# Reshaping a minibinder against a Streptomycetaceae ML domain protein

The target is an ML domain-containing protein from the bacterial family Streptomycetaceae. The site combines a stretch of strand and loop rich in leucine and isoleucine with a second loop that mixes prolines and charged residues.

Target sequence: MADWSYEDRGTPEDVLLISSIDVTPDPPAPGKDLAVNVAGHLQKLLDDEAYVETTVKLGLIKLLQKRQTLKEFFAEWGGSVPSATGPFTVELSKALPREIPRAKFTIRLDAYTGAEEEAFCLELKVNFMAS

Starting 94-residue minibinder: SERERLIADLKEILETSKFFLPNVTSTRFLRIYIVGLVQKFGKLARRFPELIKLHNMAKFILSMIDSGESFEKNKAEFQKFIDELERVIKELEN

Here is the predicted structure of the unmutated complex.
Amino acid sequence: MADWSYEDRGTPEDVLLISSIDVTPDPPAPGKDLAVNVAGHLQKLLDDEAYVETTVKLGLIKLLQKRQTLKEFFAEWGGSVPSATGPFTVELSKALPREIPRAKFTIRLDAYTGAEEEAFCLELKVNFMAS
Amino acid sequence: SERERLIADLKEILETSKFFLPNVTSTRFLRIYIVGLVQKFGKLARRFPELIKLHNMAKFILSMIDSGESFEKNKAEFQKFIDELERVIKELEN
């Protein structure tokens, strides 16, 4: 059942290595809080200039493209960027709009440090068609 | 070929749009998708002039939304875009 999935498109040299991503509810549902648990390993500290570019698509149609600092991104999800090197766990949560259309979304996250080193690169697919 | 790739891309957009239209329930999300169509067909129409009408139709739908037309009228106009896209795909296949 692939109602949601992610693919790590980064490398072992990424500053923020991701070991696992778990969601509750699984699959995510419109109109409900989505809790996301991320576990991984921070290879070096991230500065305040580190950022992520988010792209959301339906098929070939781009719905959203925006850039945020990582601090802003994590704060939007009720969390904080990991503040110590080594193993980490981050719990994030956000209310999903009830009005999300029944469709298959592709979400791309491309994150970089202030020095433009790759921090992480994820591609997520979320299927809201059964909702 | 470039023509075959265009046809495949248009078919994917058609399928996505046919799926999206009956499932969208808010003007906010409709607008987001229509803006995406305006951008996509703006790029395509620069390379493929036969798509200019579709780009103009997408822009017209966006203008209707921004002028406060009813959700139902905006969706009806979007259906016309879908019908025209299907016609263009069939024409390109001939």
């Amino acid at each position: 059942m692939a109602d949601w999935s992610y693919e790590d498109r980064g490398t072992p040299e990424d500053v923020l290595l991701i070991s696992s991503i778990d969601v509750t509810p699984d699959p995510p549902a419109p109109g409900k809080d989505l809790a996301v648990n991320v576990a991984g390993h921070l290879q070096k500290l991230l500065d305040d200039e580190a950022y992520v570019e988010t792209t959301v698509k339906l098929g070939l149609i781009k719905l959203l493209q925006k850039r945020q600092t990582l601090k802003e991104f994590f704060a939007e999800w009720g969390g904080s960027v990991p503040s110590a090197t080594g193993p980490f766990t981050v719990e994030l949560s956000k209310a999903l709009p009830r009005e999300i259309p029944r469709a298959k979304f592709t979400i791309r996250l491309d994150a970089y440090t202030g020095a433009e080193e790759e921090a992480f690169c994820l591609e997520l697919k979320v299927n809201f068609m059964a909702s | 070929s470039e023509r075959e790739r265009l046809i495949a891309d248009l078919k994917e957009i058609l399928e996505t749009s046919k799926f999206f239209l009956p499932n969208v329930t808010s003007t906010r999300f409709l607008r987001i998708y229509i803006v995406g169509l305006v951008q996509k067909f703006g790029k395509l129409a620069r390379r493929f002039p036969e798509l200019i009408k579709l780009h103009n139709m997408a822009k017209f739908i966006l203008s209707m939304i921004d002028s406060g037309e009813s959700f139902e009228k905006n969706k009806a106009e979007f259906q016309k875009f879908i019908d025209e896209l299907e016609r263009v795909i069939k024409e390109l296949e001939n």

The binder's first two helices lie against target Leu58 to Leu63 and the target loop from Pro97 to Ala103. Each candidate alters the best design so far, called the parent, and every change is on the binder. All structures and binding effects here are model predictions, not experimental findings.

## Around target Leu60 and Ile61

The first candidate combines Glu12→Ser, Leu37→Ile and Lys40→Tyr. Glu12 rests against target Leu60, while Leu37 and Lys40 meet target Ile61. The predicted verdict is an improved binder, and it becomes the parent. Ile37 and Tyr40 both stay on Ile61, and Ser12 only grazes Leu60. Removing charges beside a greasy patch may help, but no single change can take the credit.

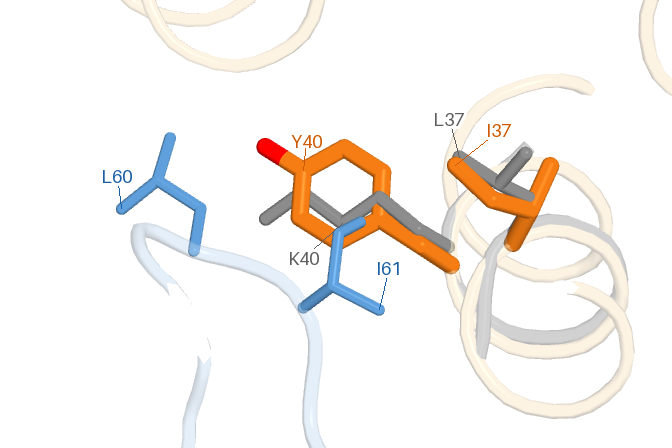
Lys40→Tyr and Leu37→Ile beside target Leu60 and Ile61, with old side chains gray, new ones orange and target residues blue. Only one of the repeated predictions is pictured each time, with dashes for its possible hydrogen bonds; some don't hold up in repeat predictions, and the text doesn't count them.

Leu14→Phe alters a helix 1 residue with no steady target contact. The candidate is predicted to bind about as strongly as the parent, which stays. Phe14 makes no lasting contact either, so the larger ring seems to offer the target nothing.

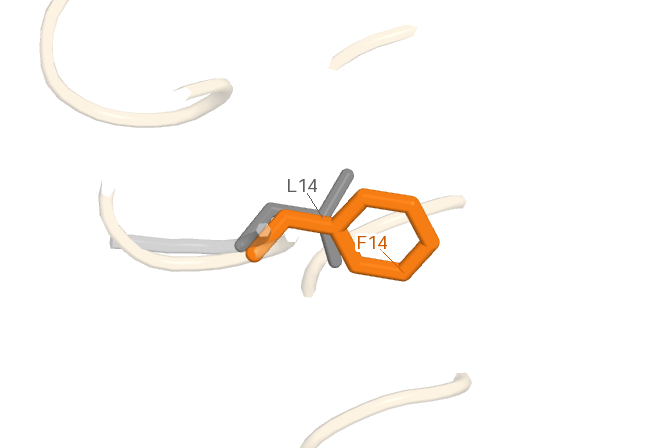
Leu14→Phe, with no target residue near enough to draw.

## The target's proline-bearing loop and nearby strand

Next come Ile13→Val, Phe19→Tyr and Phe29→Tyr together. In the parent, Ile13 touches target Leu60 and Ile61; Phe19 touches target Arg102, Ala103 and Met129; and Phe29 spans target Pro97, Glu99, Ile100 and Pro101. Predicted binding goes down, and the changes are dropped. Val13 and Tyr19 keep the same partners, but Tyr29 loses Pro97. That loss may matter, though any of the three changes could be responsible.

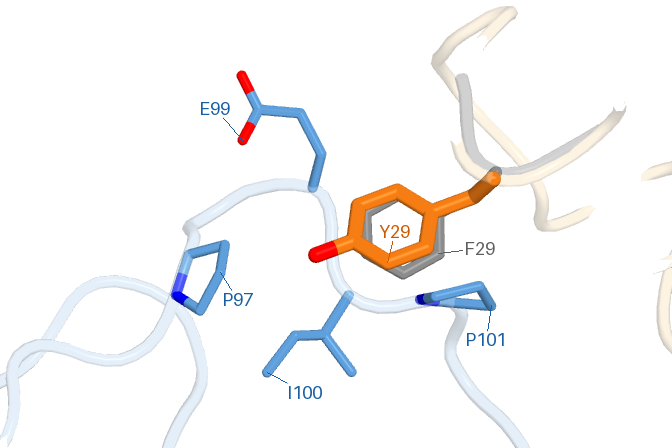
Phe29→Tyr beside target Pro97, Glu99, Ile100 and Pro101.

Gly36→Tyr puts a ring on helix 2, where glycine just brushes target Ile61 and Lys62. Predicted affinity is severely compromised, and the candidate cannot be placed reliably on the target. Glycine has no side chain, and its absence probably lets the helix approach the strand closely.

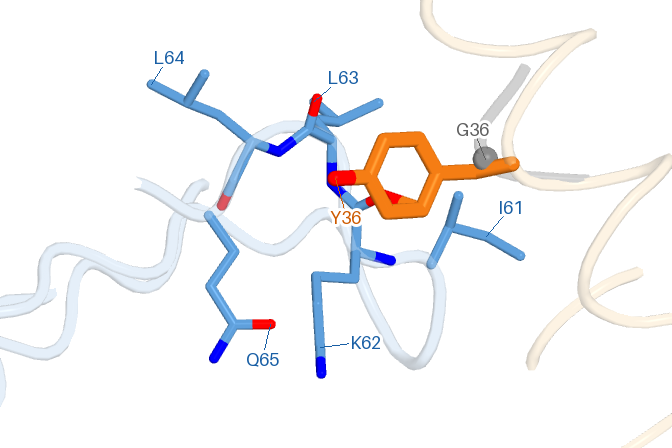
Gly36→Tyr beside the target stretch from Ile61 to Gln65.

Phe29→His swaps the ring lying across target Pro97 and Glu99 to Pro101 for a smaller, polar one. With this change, engagement is expected to be greatly impaired. His29 retains only Glu99, and binder Ser26 loses its own contact with that residue. Prolines and isoleucine offer a nonpolar surface that histidine likely covers poorly.

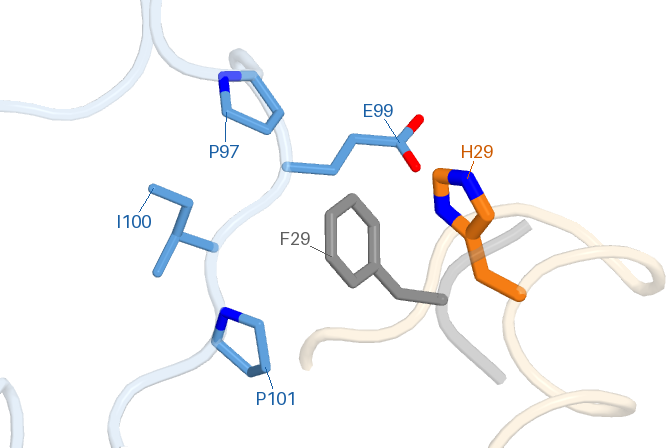
Phe29→His beside target Pro97, Glu99, Ile100 and Pro101.

Phe29→Thr replaces the same loop-spanning ring with a short, branched side chain. The computed verdict is an impaired binder. Thr29 reaches only target Pro101, and binder Ser26 again leaves Glu99. The position seems to need both breadth and nonpolar character, although the contacts do not explain why threonine costs less than histidine.

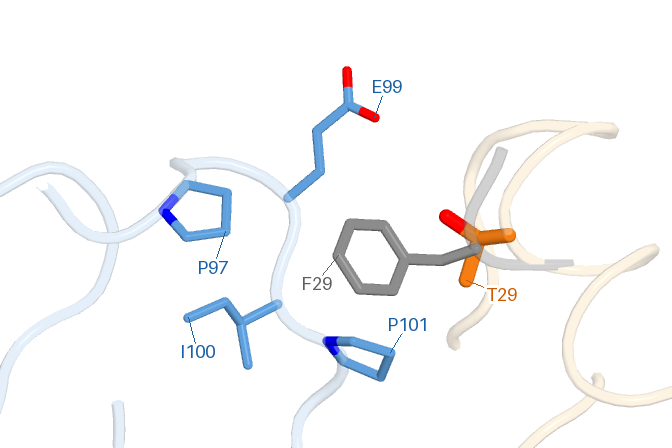
Phe29→Thr beside target Pro97, Glu99, Ile100 and Pro101.

Gly36→Ile returns to the glycine that skims target Ile61 and Lys62. This candidate is predicted to bind far less strongly than the parent, and no dependable bound arrangement emerges. Isoleucine would suit its greasy neighbours chemically, so the likely problem is lack of room.

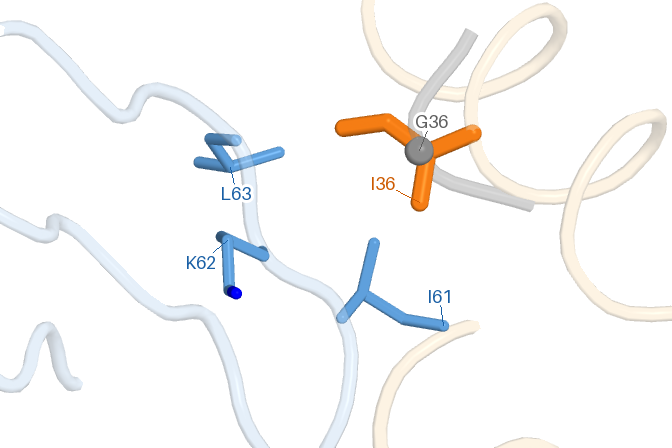
Gly36→Ile beside target Ile61, Lys62 and Leu63.

Another candidate joins Ile13→Ala, Phe20→Met and Gly36→Asp. Ile13 sits on target Leu60 and Ile61, Phe20 bridges target Leu58 and Pro101, and Gly36 lies close to the strand. Modelled binding falls steeply, leaving the binder's position uncertain. Crowding at position 36 would fit the tyrosine and isoleucine results, but thinner packing at 13 and 20 could also contribute. The parent stays.

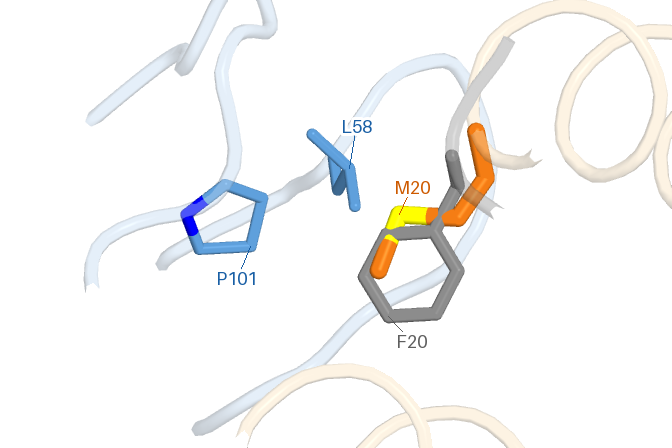
Phe20→Met beside target Leu58 and Pro101.

## Near target Arg102

Phe19→Asn replaces the ring resting on target Arg102, Ala103 and Met129 with a small amide. Predicted affinity is improved, and this candidate becomes the parent, keeping Ser12, Ile37 and Tyr40. Asn19 trades the ring's packing for a hydrogen bond to the backbone of Arg102. Loops often expose unpaired backbone groups, and satisfying one here seems worth more than covering the surface with a ring.

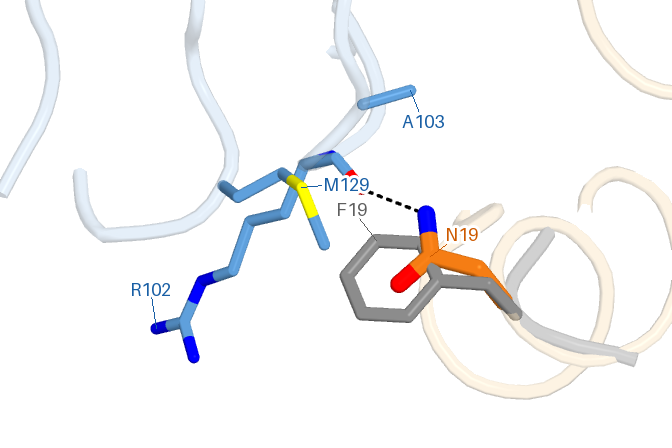
Phe19→Asn beside target Arg102, Ala103 and Met129.

## Along both helices

Asp9→Pro changes a helix 1 residue that leans on target Leu60. If the binder takes it on, engagement will likely be preserved, so the parent stays. Pro9 only grazes Leu60, suggesting that this contact contributes little. Proline usually disturbs a helix, but no clear cost appears here.

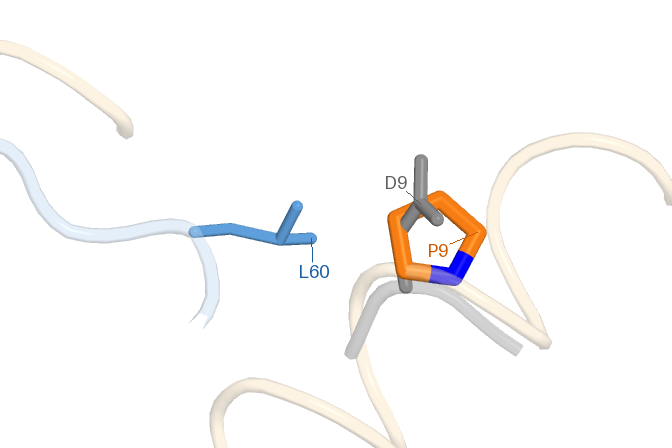
Asp9→Pro beside target Leu60.

Tyr40→Pro removes a ring that, in this parent, covers target Leu60 and Ile61. The predicted verdict is a badly impaired binder. Pro40 holds no steady contact with the target. Lysine and tyrosine can both reach Ile61, whereas proline is short and lacks the backbone NH used in helical hydrogen bonding. Lost packing and a distorted helix 2 are both plausible causes.

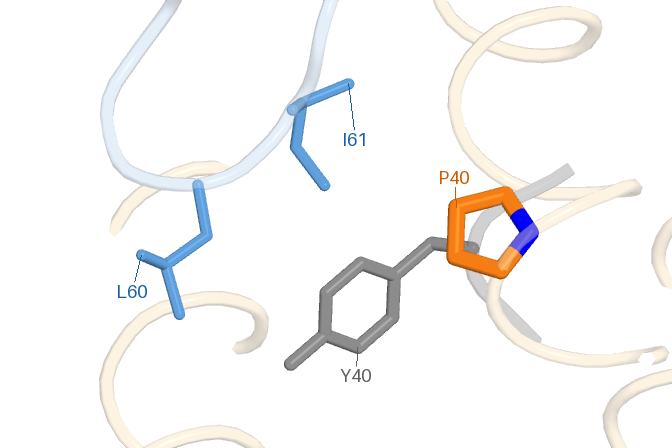
Tyr40→Pro beside target Leu60 and Ile61.

Arg28→Asn shortens a side chain that just brushes target Pro97. The candidate is computed to bind about as strongly as the parent, which is retained. Asn28 has no lasting target contact, so the arginine's light touch was probably dispensable.

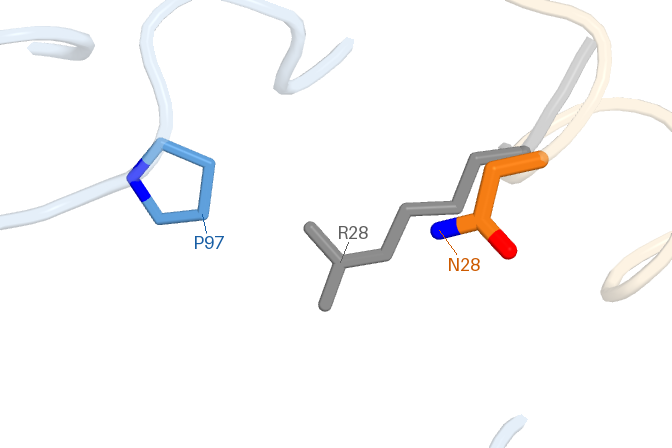
Arg28→Asn beside target Pro97.

Thr16→Glu introduces a charge where threonine meets target Leu58. Predicted binding is essentially flat, and the change is not kept. Glu16 still lies against Leu58, perhaps using the hydrocarbon part of its side chain while the carboxylate stays in water.

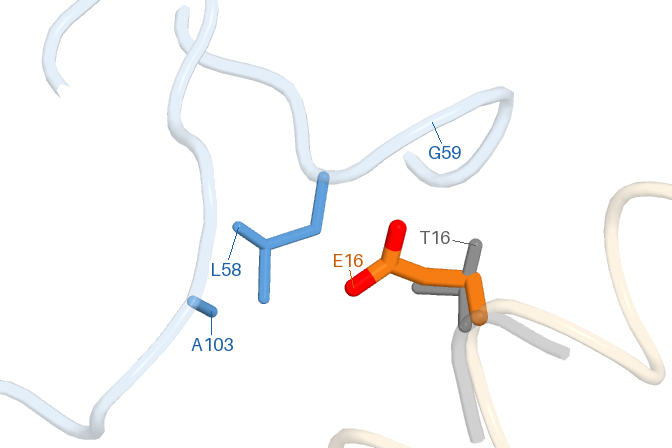
Thr16→Glu beside target Leu58, Gly59 and Ala103.

Tyr33→Phe strips the hydroxyl from a ring touching target Leu58, Ile61 and Leu63. Computed affinity is roughly unaltered, and tyrosine stays. Phe33 keeps Leu58 and Ile61 but loses Leu63, which suggests that the ring matters more than its hydroxyl.

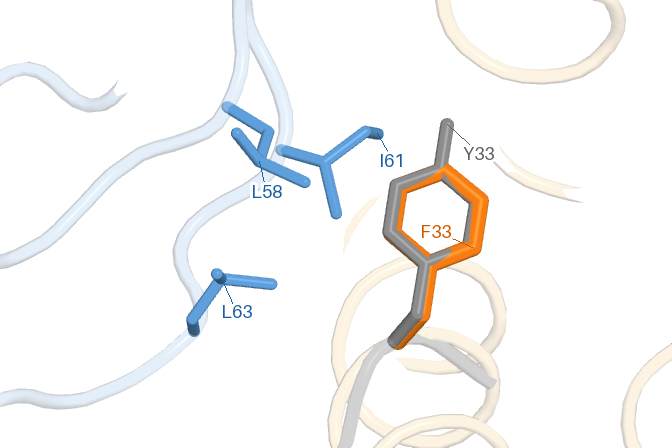
Tyr33→Phe beside target Leu58, Ile61 and Leu63.

## The binder's loops and their surroundings

Pro22→Lys, Thr25→Tyr and Ile34→Ala arrive together. Pro22 and Ile34 have no steady target contact, while Thr25, in the loop between the helices, skims target Glu99. With all three, engagement is expected to be about preserved, and the parent stays. Lys22 and Ala34 remain out of contact, Tyr25 settles against target Glu99 and Arg102, and binder Asn23 gains a backbone-to-backbone hydrogen bond with Arg102. The contacts do not explain why these additions bring no clear gain.

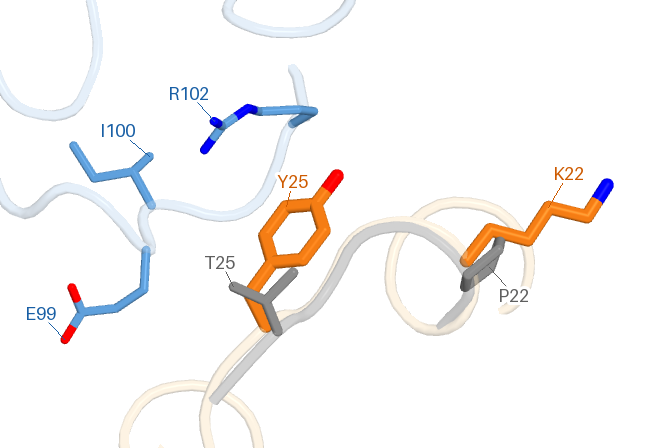
Thr25→Tyr and Pro22→Lys beside target Glu99, Ile100 and Arg102.

Ser70→Lys alters a binder loop residue with no regular partner on the target. The predicted verdict is a roughly equivalent binder, so the change is left behind. Lys70 finds no partner either, and its charge is probably too remote to matter.

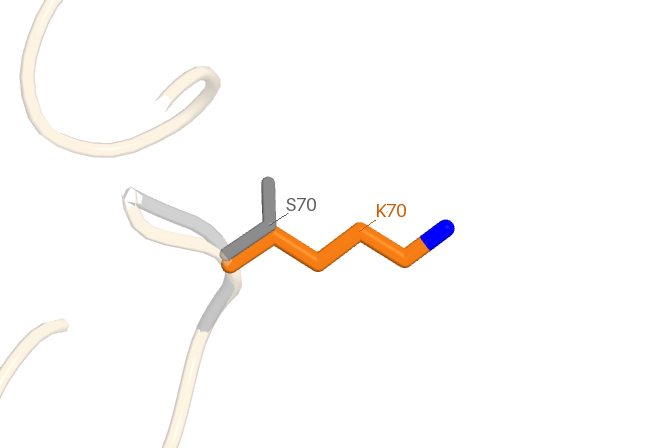
Ser70→Lys, with no target residue near enough to draw.

## Across the hydrophobic face

Asp9→Glu, Phe29→Ile and Ile37→Met alter residues touching, respectively, target Leu60, the target loop from Pro97 to Pro101, and target Ile61. The candidate is predicted to bind far less strongly than the parent. Glu9 and Met37 keep their partners, but Ile29 holds only Glu99 and Pro101. Binder Ser26 loses target Glu99, while binder Arg28 gains a salt bridge to it. Given the other results at position 29, the missing ring is the leading suspect, though it is not isolated here.

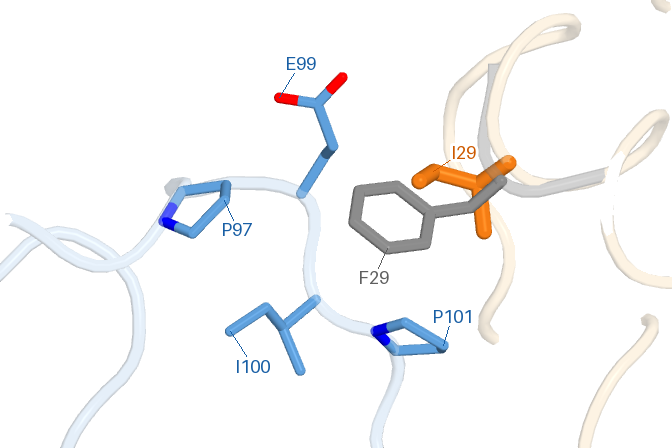
Phe29→Ile beside target Pro97, Glu99, Ile100 and Pro101.

Asn23→His, Ile32→His and Tyr33→Arg form another combination. Asn23 rests on target Arg102, Ile32 on target Leu63, and Tyr33 on target Leu58, Ile61 and Leu63. Predicted binding drops sharply, and no trustworthy complex is found. Polar and charged groups at 32 and 33 plausibly clash with the strand's nonpolar character, but the three effects cannot be separated.

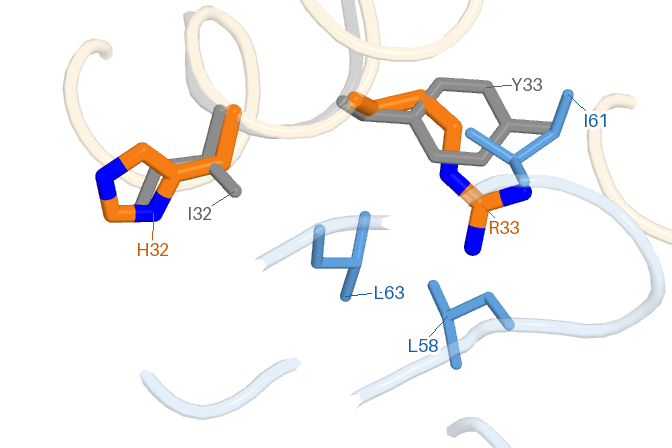
Tyr33→Arg and Ile32→His, laid onto the parent's pose beside target Leu58, Ile61 and Leu63.

## What the target wants

The best design overall carries Glu12→Ser, Phe19→Asn, Leu37→Ile and Lys40→Tyr. It is predicted to bind better than the starting design, with a confidently modelled interface.

Final sequence: SERERLIADLKSILETSKNFLPNVTSTRFLRIYIVGIVQYFGKLARRFPELIKLHNMAKFILSMIDSGESFEKNKAEFQKFIDELERVIKELEN

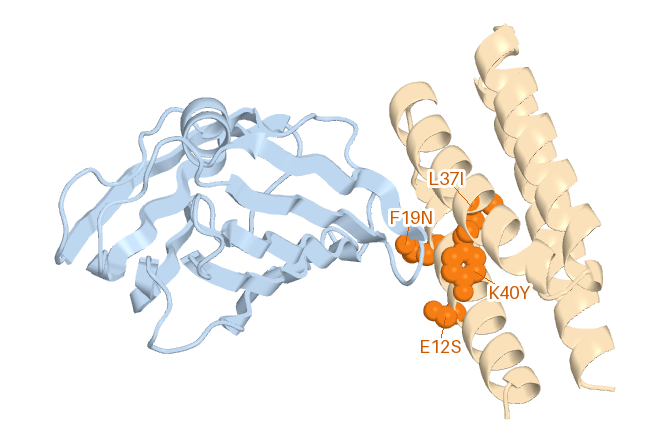
The final complex, with the target pale blue, the binder pale orange and side chains that differ from the start as orange spheres.

The predictions favor nonpolar cover for target Leu58, Leu60, Ile61 and Leu63. Binder Ile13, Phe20, Ile32, Ile37 and Tyr40 provide it, along with tyrosine or phenylalanine at 33, although the first four are never changed alone. On the target's loop, the predictions favor Phe29 across Pro97 to Pro101 and a small polar side chain, Asn19, hydrogen-bonding to the Arg102 backbone.

Binder positions 9, 14, 16, 28 and 70 tolerate the single changes tried, with no clear predicted gain. The predictions argue against replacing Phe29 or putting proline at 40 and, less conclusively, against making 32 and 33 polar. They also favor keeping glycine at 36, where helix 2 appears to need a close approach to the target's strand.